Mutating a minibinder against Strongyloidea profilin

The starting design was a 69-residue minibinder that lay along the edge of a sheet in its target, profilin from Strongyloidea.

Target sequence: MNKVTDFDSSPNWITQEEAAAAGRGFANKDGLLGTGLKFEGEKYFVLNADDDRVIGKKGSQGFFIYKTGQAVIISIYEGGVQPEACSKTTGALADYFKSINY

Starting design: QSPFFDGIPPYIQFRPNPEESPVRIGIILEGESAEEVRRLIRKIREKGEKTPLIEAVLEALEALLAELQ

The two are predicted to dock like this:
Amino acid sequence: MNKVTDFDSSPNWITQEEAAAAGRGFANKDGLLGTGLKFEGEKYFVLNADDDRVIGKKGSQGFFIYKTGQAVIISIYEGGVQPEACSKTTGALADYFKSINY
Amino acid sequence: QSPFFDGIPPYIQFRPNPEESPVRIGIILEGESAEEVRRLIRKIREKGEKTPLIEAVLEALEALLAELQ
Repeated sequence: MNKVTDFDSSPNWITQEEAAAAGRGFANKDGLLGTGLKFEGEKYFVLNADDDRVIGKKGSQGFFIYKTGQAVIISIYEGGVQPEACSKTTGALADYFKSINY
Repeated sequence: QSPFFDGIPPYIQFRPNPEESPVRIGIILEGESAEEVRRLIRKIREKGEKTPLIEAVLEALEALLAELQ
């Protein structure tokens, strides 16, 4: 059973400012490609940004961001994780939100 | 000018499968009220999907709702 452990405002992995910057990036994709994004205080290089998806990396770590109608879904993976597995999990959740019109 | 997040909306964070993969997931909701969170929970429950990922999301949303009320 997976626990949902950090629903609060704890700075365990991303801050509100980091999350807001990620969400704002969909309105400024050229800026994202030039500056990157910060997660957990670490700067990630943005590799690709389109209207509903942003992809980035920091060495063997990386992130995926998917935008739905009313949500933005961010995943962060660490070294040793297949990026495609992270993308599949994040994308499945985004598809689920779209399937319920969210 | 008009970014997706003019303010800082509420969000949830969780690890859907910490034993299998060190992946962290954050979900940022456009709406920030208990009413909006309740609506999302209702949509998920009406769909009825019971995968471990959706169960984790639902649990996180219910915890967020409790904090907002």

All structures here were modeled, so read every effect on binding as a prediction rather than a measurement.

The binder's second strand paired with the target, its R24, G26 and I28 forming backbone hydrogen bonds to target I76, I74 and V72. On one side, binder F5, I8 and Y11 met the target helix bearing Q16 and A20. On the other, the binder's helices covered target L93, Y96, F97 and I100. Each trial mutated the best binder so far, called the reference.

1. R24→G and L40→N were tried together. R24 had formed salt bridges with target E40 and E78 and leaned on W13, while L40 had touched target F97 and Y102. The variant was predicted to bind worse and was dropped. The pose shifted: G24 kept only its backbone bond, and N40 left target F97 while gaining a hydrogen bond to Q70. Lost charge pairing, lost hydrophobic contact or a floppier strand could each have been responsible.

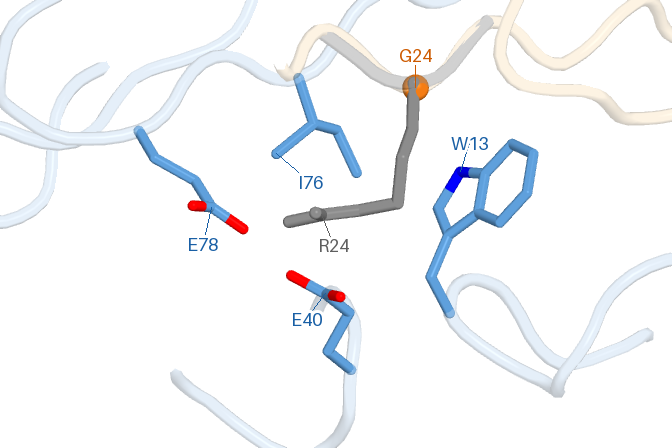
R24→G beside target W13, E40 and E78, with the old side chain gray, the new residue orange and the target blue. In every panel, a dashed line is a polar contact in that particular model; the description keeps to bonds found in a majority of the models.

2. P22→G replaced a loop proline resting against target E78 and V81, and G26→T replaced a strand glycine bonded to target I74. The pair was expected to help and became the reference. G22 gained a backbone hydrogen bond to target E78, which proline cannot donate, and T26 reached target I14. Threonine also suits strands better than glycine, so either mutation may have contributed.

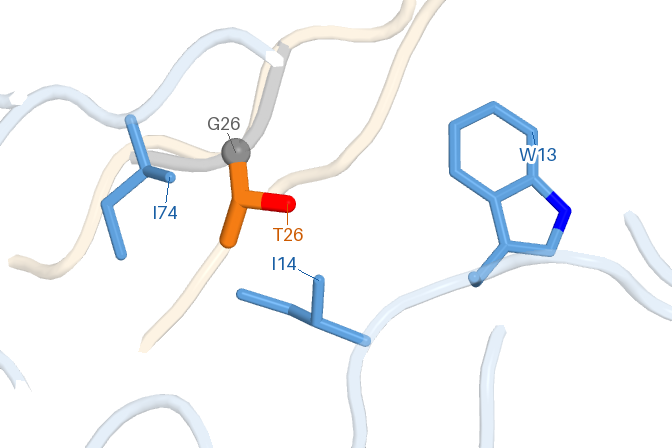
G26→T near target W13, I14 and I74.

3. V23→I enlarged a strand residue that touched target V81. Predicted binding was about the same, and the reference stood. I23 also reached target C86, but binder I25 lost contact with target S75, perhaps an even exchange.

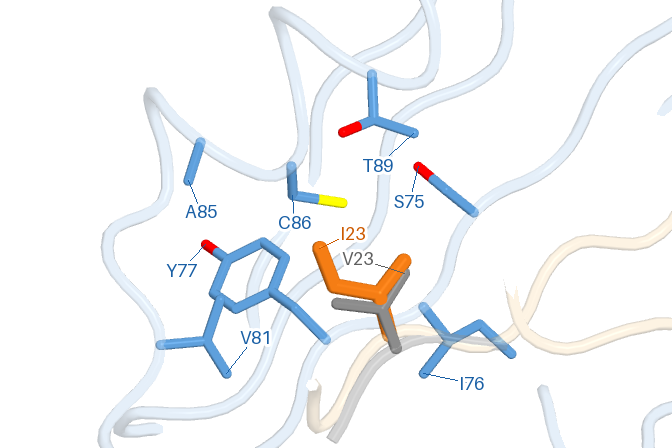
V23→I with target Y77, V81 and C86.

4. I28→M altered a strand side chain lying against target A19 and V72. It was expected to make little difference and was not kept. Methionine retained those neighbors and added target A20, though the cost of ordering a flexible side chain may have offset its reach.

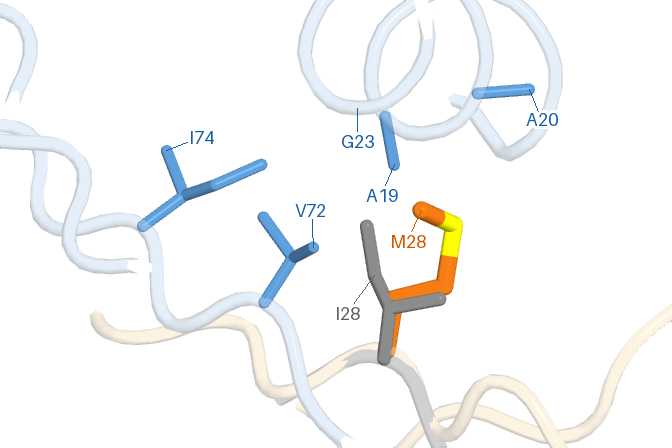
I28→M facing target A19, A20 and V72.

5. R24→K exchanged the arginine that bridged target E40 and E78 for another positive residue. By the model, the variant was about as likely to bind, so arginine stayed. Lysine lost target E78, kept E40 and W13, and bonded to the backbone of target N12. Either long, positive side chain apparently suited this acidic patch.

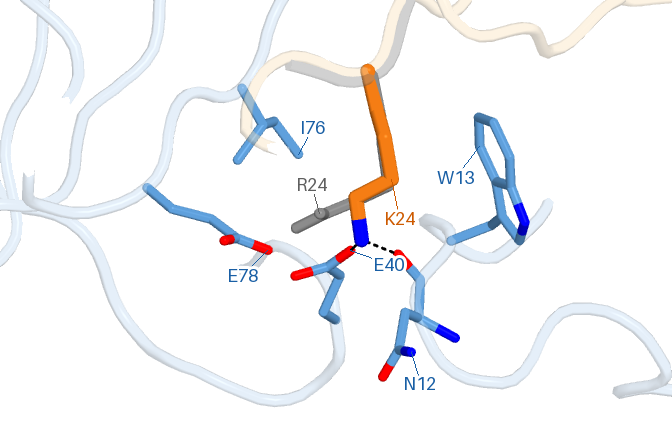
R24→K among target N12, W13, E40 and E78.

6. E30→D and E49→D shortened loop residues touching target Q70 and Y96, respectively, while E67→Y replaced a helix residue that grazed target V4. The set was expected neither to help nor to hurt, and was left behind. Both aspartates kept their partners, suggesting that length mattered little there. Y67 met target K3, and binder K47 lost its hydrogen bond to target S99.

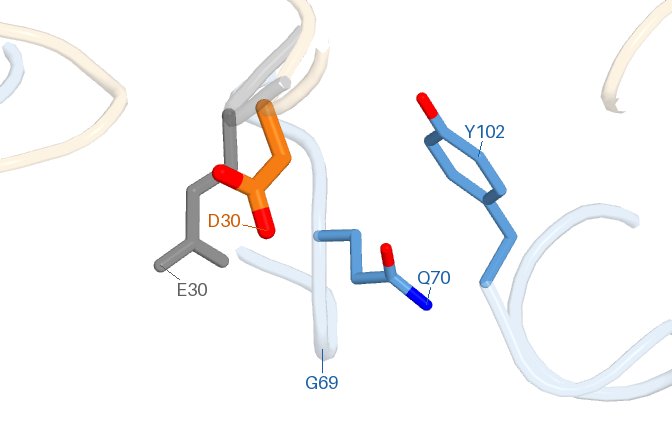
E30→D near target G69, Q70 and Y102.

7. Y11→I changed a first-strand tyrosine that by now only brushed target I14, T15 and Q16. The result was a better predicted binder and became the reference. I11 settled against target Q16, the backbone of binder P9 bonded to that same glutamine, and binder L29 met target Y102. The smaller, strand-favoring side chain probably let the neighboring loop fit the target helix more closely.

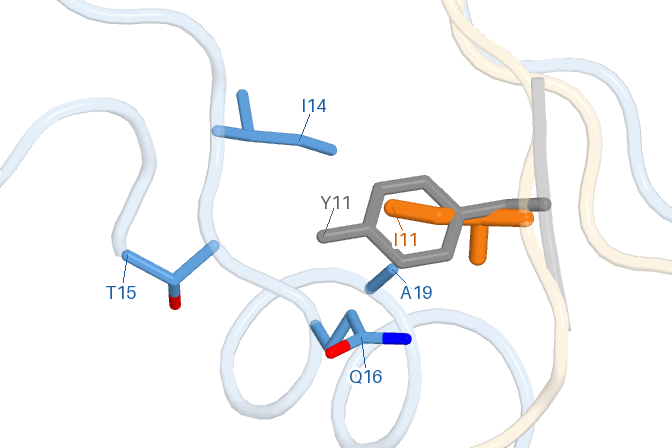
Y11→I beside target I14, T15 and Q16.

8. G22→P, T26→V and I27→V came together. G22 had bonded to the backbone of target E78, T26 had touched target I14, and I27 had lain against target I73 and F97. This design was expected to be a much weaker binder and was discarded. Both valines preserved the old contacts, but P22 lost the backbone bond and binder R24 lost its salt bridge to target E78. The bond from binder P9 to target Q16 also disappeared. A looser hold around target E78 was a plausible cause, though no mutation was isolated.

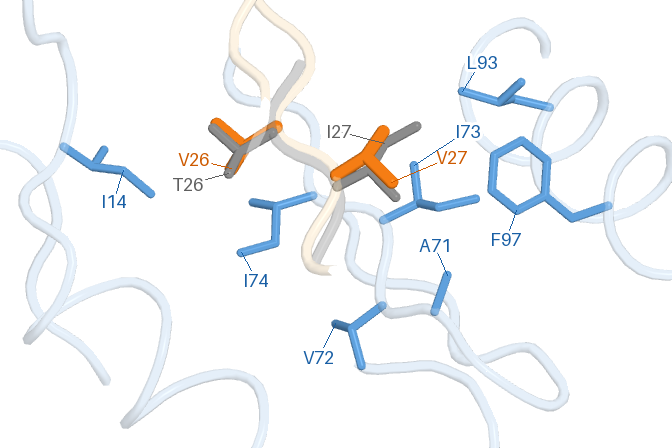
T26→V and I27→V with target I14, I73, I74 and F97.

9. G22→T, R24→I and L29→S altered, respectively, the glycine bonded to target E78, the arginine bridging target E40 and E78, and a leucine against target Y102. They were expected to hurt, and the reference held. The pose shifted so that T22 paired with target I76 and I24 with target I74, a slip of two residues along the strand. S29 had no lasting partner. The lost salt bridges may have helped to set the original register.

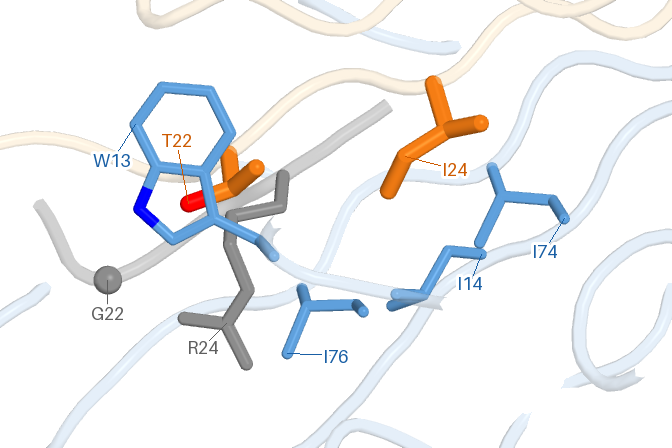
R24→I and G22→T near target W13, I14, I74 and I76, with the old binder laid onto the new pose.

10. R15→N changed a loop residue at the fringe of target W13, and L53→I changed a helix residue resting on target L93. The prediction hardly moved, so neither was kept. N15 remained peripheral, and I53 only skimmed target T89 and L93, suggesting that close contact from this position was dispensable.

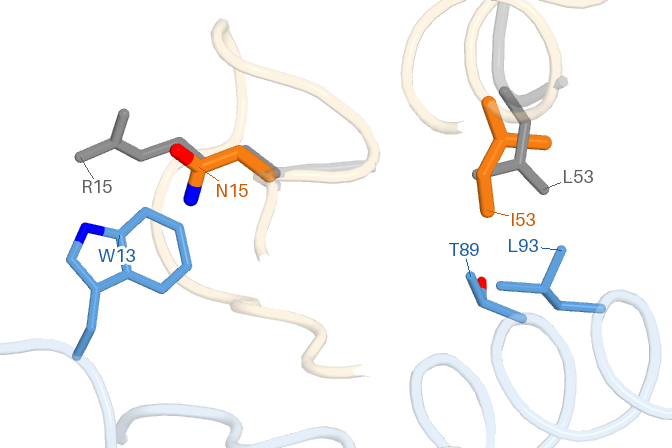
L53→I and R15→N with target W13, T89 and L93.

11. E67→R reversed the charge of a helix residue with no stable target contact. The variant was a comparable predicted binder and was not adopted. Although binder R24 newly touched target N12, R67 found no partner, probably lying too far away for its charge to matter.

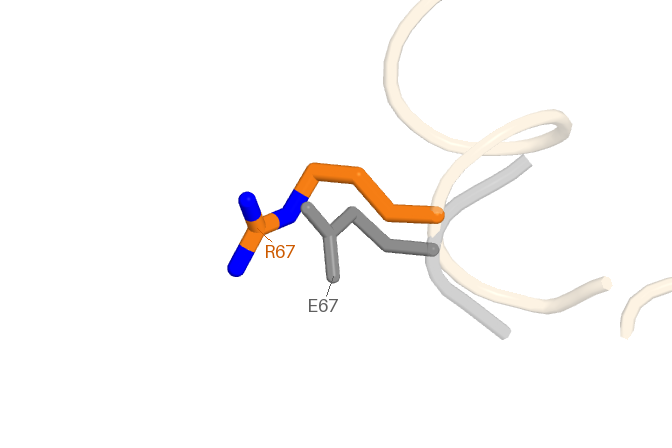
E67→R, with no target residue close enough to draw.

12. I25→M replaced a strand residue nestled against target S75 and L93. Binding was predicted to stay level, and isoleucine remained. Methionine additionally reached target T90. Elsewhere, gains such as binder L40 meeting target F97 may have been balanced by losses such as binder I44 leaving target Y96.

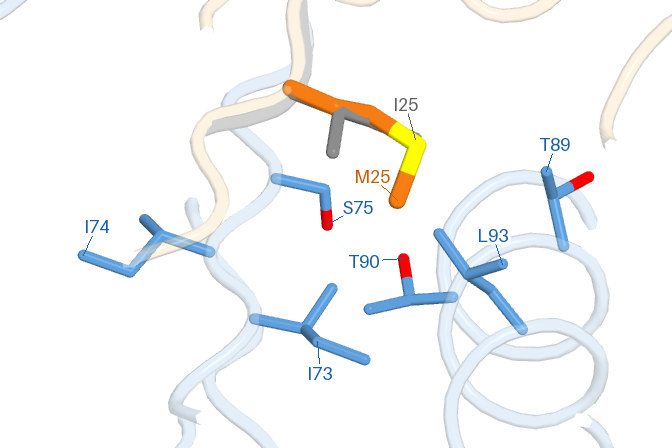
I25→M facing target S75, T90 and L93.

13. G22→L added a side chain where glycine bonded to the backbone of target E78. The expected effect was neutral, so glycine stayed. Leucine preserved the bond and rested against target E78 and V81. This suggested that an available backbone NH mattered more here than small size.

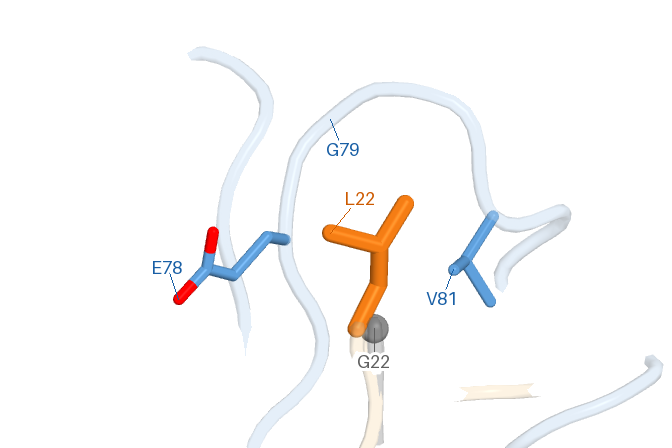
G22→L beside target E78, G79 and V81.

14. I11→Y, G22→P and T26→V changed residues that engaged target Q16, E78 and I14, respectively. By the model, this variant was less likely to bind, and it was set aside. Y11 bonded to the backbone of target I14, and V26 touched target I14 and I74. However, the backbone bonds from binder positions 22 and 9 to target E78 and Q16 vanished. Those losses echoed trial 8 and may explain the result, although both trials also carried V26.

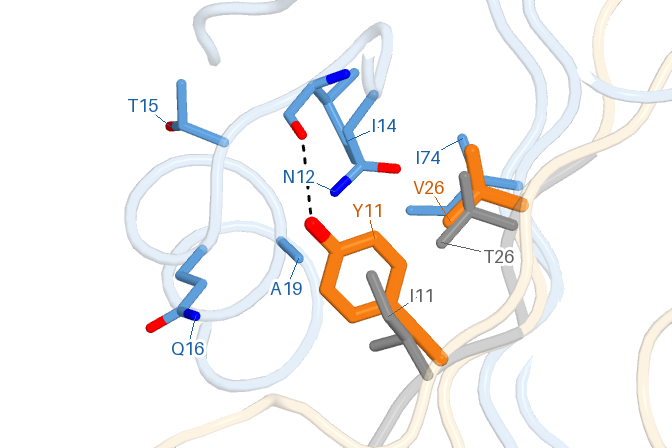
T26→V and I11→Y near target I14, Q16 and I74.

15. I8→T replaced a loop residue against target Q16, and K43→P replaced a helix lysine bonded to the backbone of target I100 and N101. The variant was predicted to bind about as well and was not carried forward. T8 made only glancing contact, while P43 touched target I100 without the hydrogen bonds. Binder L40 regained target F97, but the contacts did not clearly explain why a proline in a helix was tolerated.

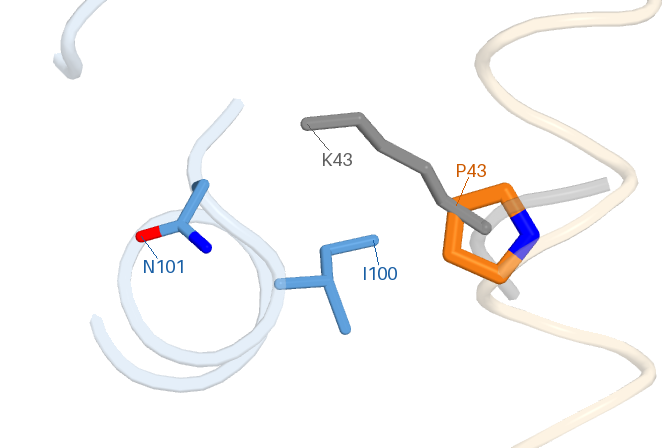
K43→P beside target I100 and N101.

16. F14→I, I28→A and G31→A were combined. F14 had lightly touched target W13 and L93, I28 had pressed against target A19 and V72, and G31 had grazed target Y102. This design was expected to be a stronger binder and became the reference. Binder I14 and A31 remained marginal, and A28 kept only its backbone bond. Meanwhile, binder F4 gained contact with target K67, and binder F5 with target A20. Trimming position 28 may have given those rings room, but the three mutations were not separated.

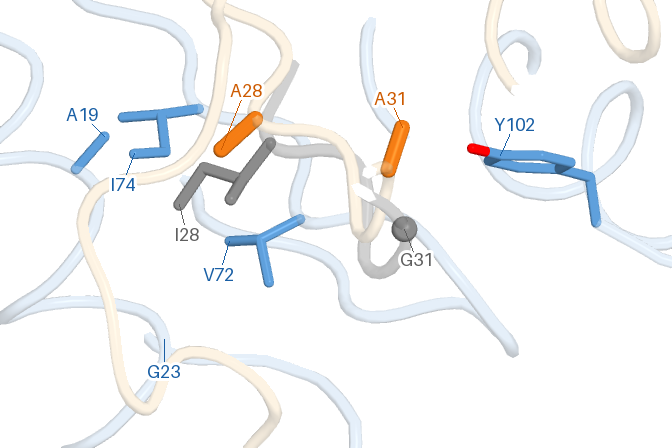
I28→A and G31→A with target A19, V72 and Y102.

17. I25→F enlarged a residue touching target S75 and L93, while A28→I restored bulk where alanine made just a backbone bond to target V72. The pair gave a poorer predicted binder and was rejected. F25 added target T89 and T90, and I28 regained target A19 and V72. Yet binder F4 lost target K67 and V72, and binder F5 lost target A20. This fitted the idea of crowding at position 28, although F25 may also have been too large.

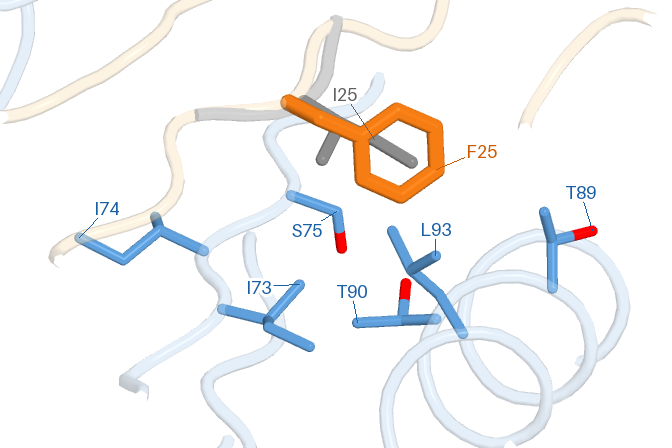
I25→F facing target S75, T89, T90 and L93.

The best design overall came from trial 16 and carried Y11→I, F14→I, P22→G, G26→T, I28→A and G31→A. It was predicted to bind far better than the start, with a confidently modeled interface.

Final design: QSPFFDGIPPIIQIRPNPEESGVRITIALEAESAEEVRRLIRKIREKGEKTPLIEAVLEALEALLAELQ

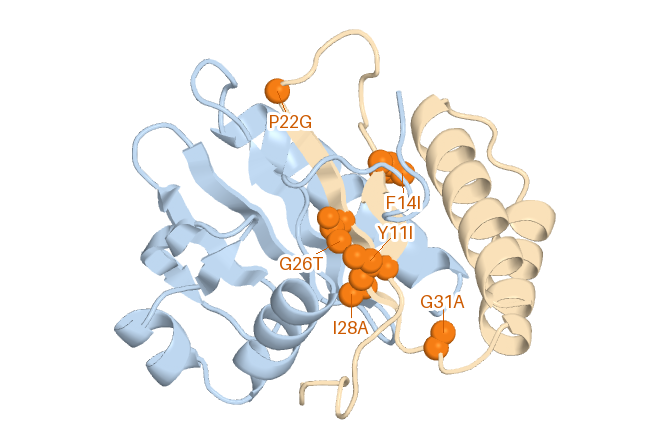
The final complex, with the target pale blue, the binder pale orange and side chains that differ from the start as orange spheres.

Against this profilin, the predictions favored a binder whose positions 22, 24, 26, 28 and 30 paired through the backbone with target E78, I76, I74, V72 and Q70. Along that stretch, the best designs and their equals had glycine or leucine at 22, arginine or lysine at 24 for target E40 and W13, and threonine at 26. Hydrophobic residues at binder 23, 25, 27 and 29 covered target V81, L93, F97 and Y102, with the binder's helices extending the contact over target Y96 and I100. The predictions also favored isoleucine at binder 11 against target Q16 and, less certainly, alanine at 28 alongside the binder's F4 and F5 rings.

They disfavored combinations that put proline at binder 22 with valine at 26, removed the positive side chain at 24, or added bulk at both 25 and 28. Simply reaching more target residues from position 22, 23, 25 or 28 brought no predicted gain.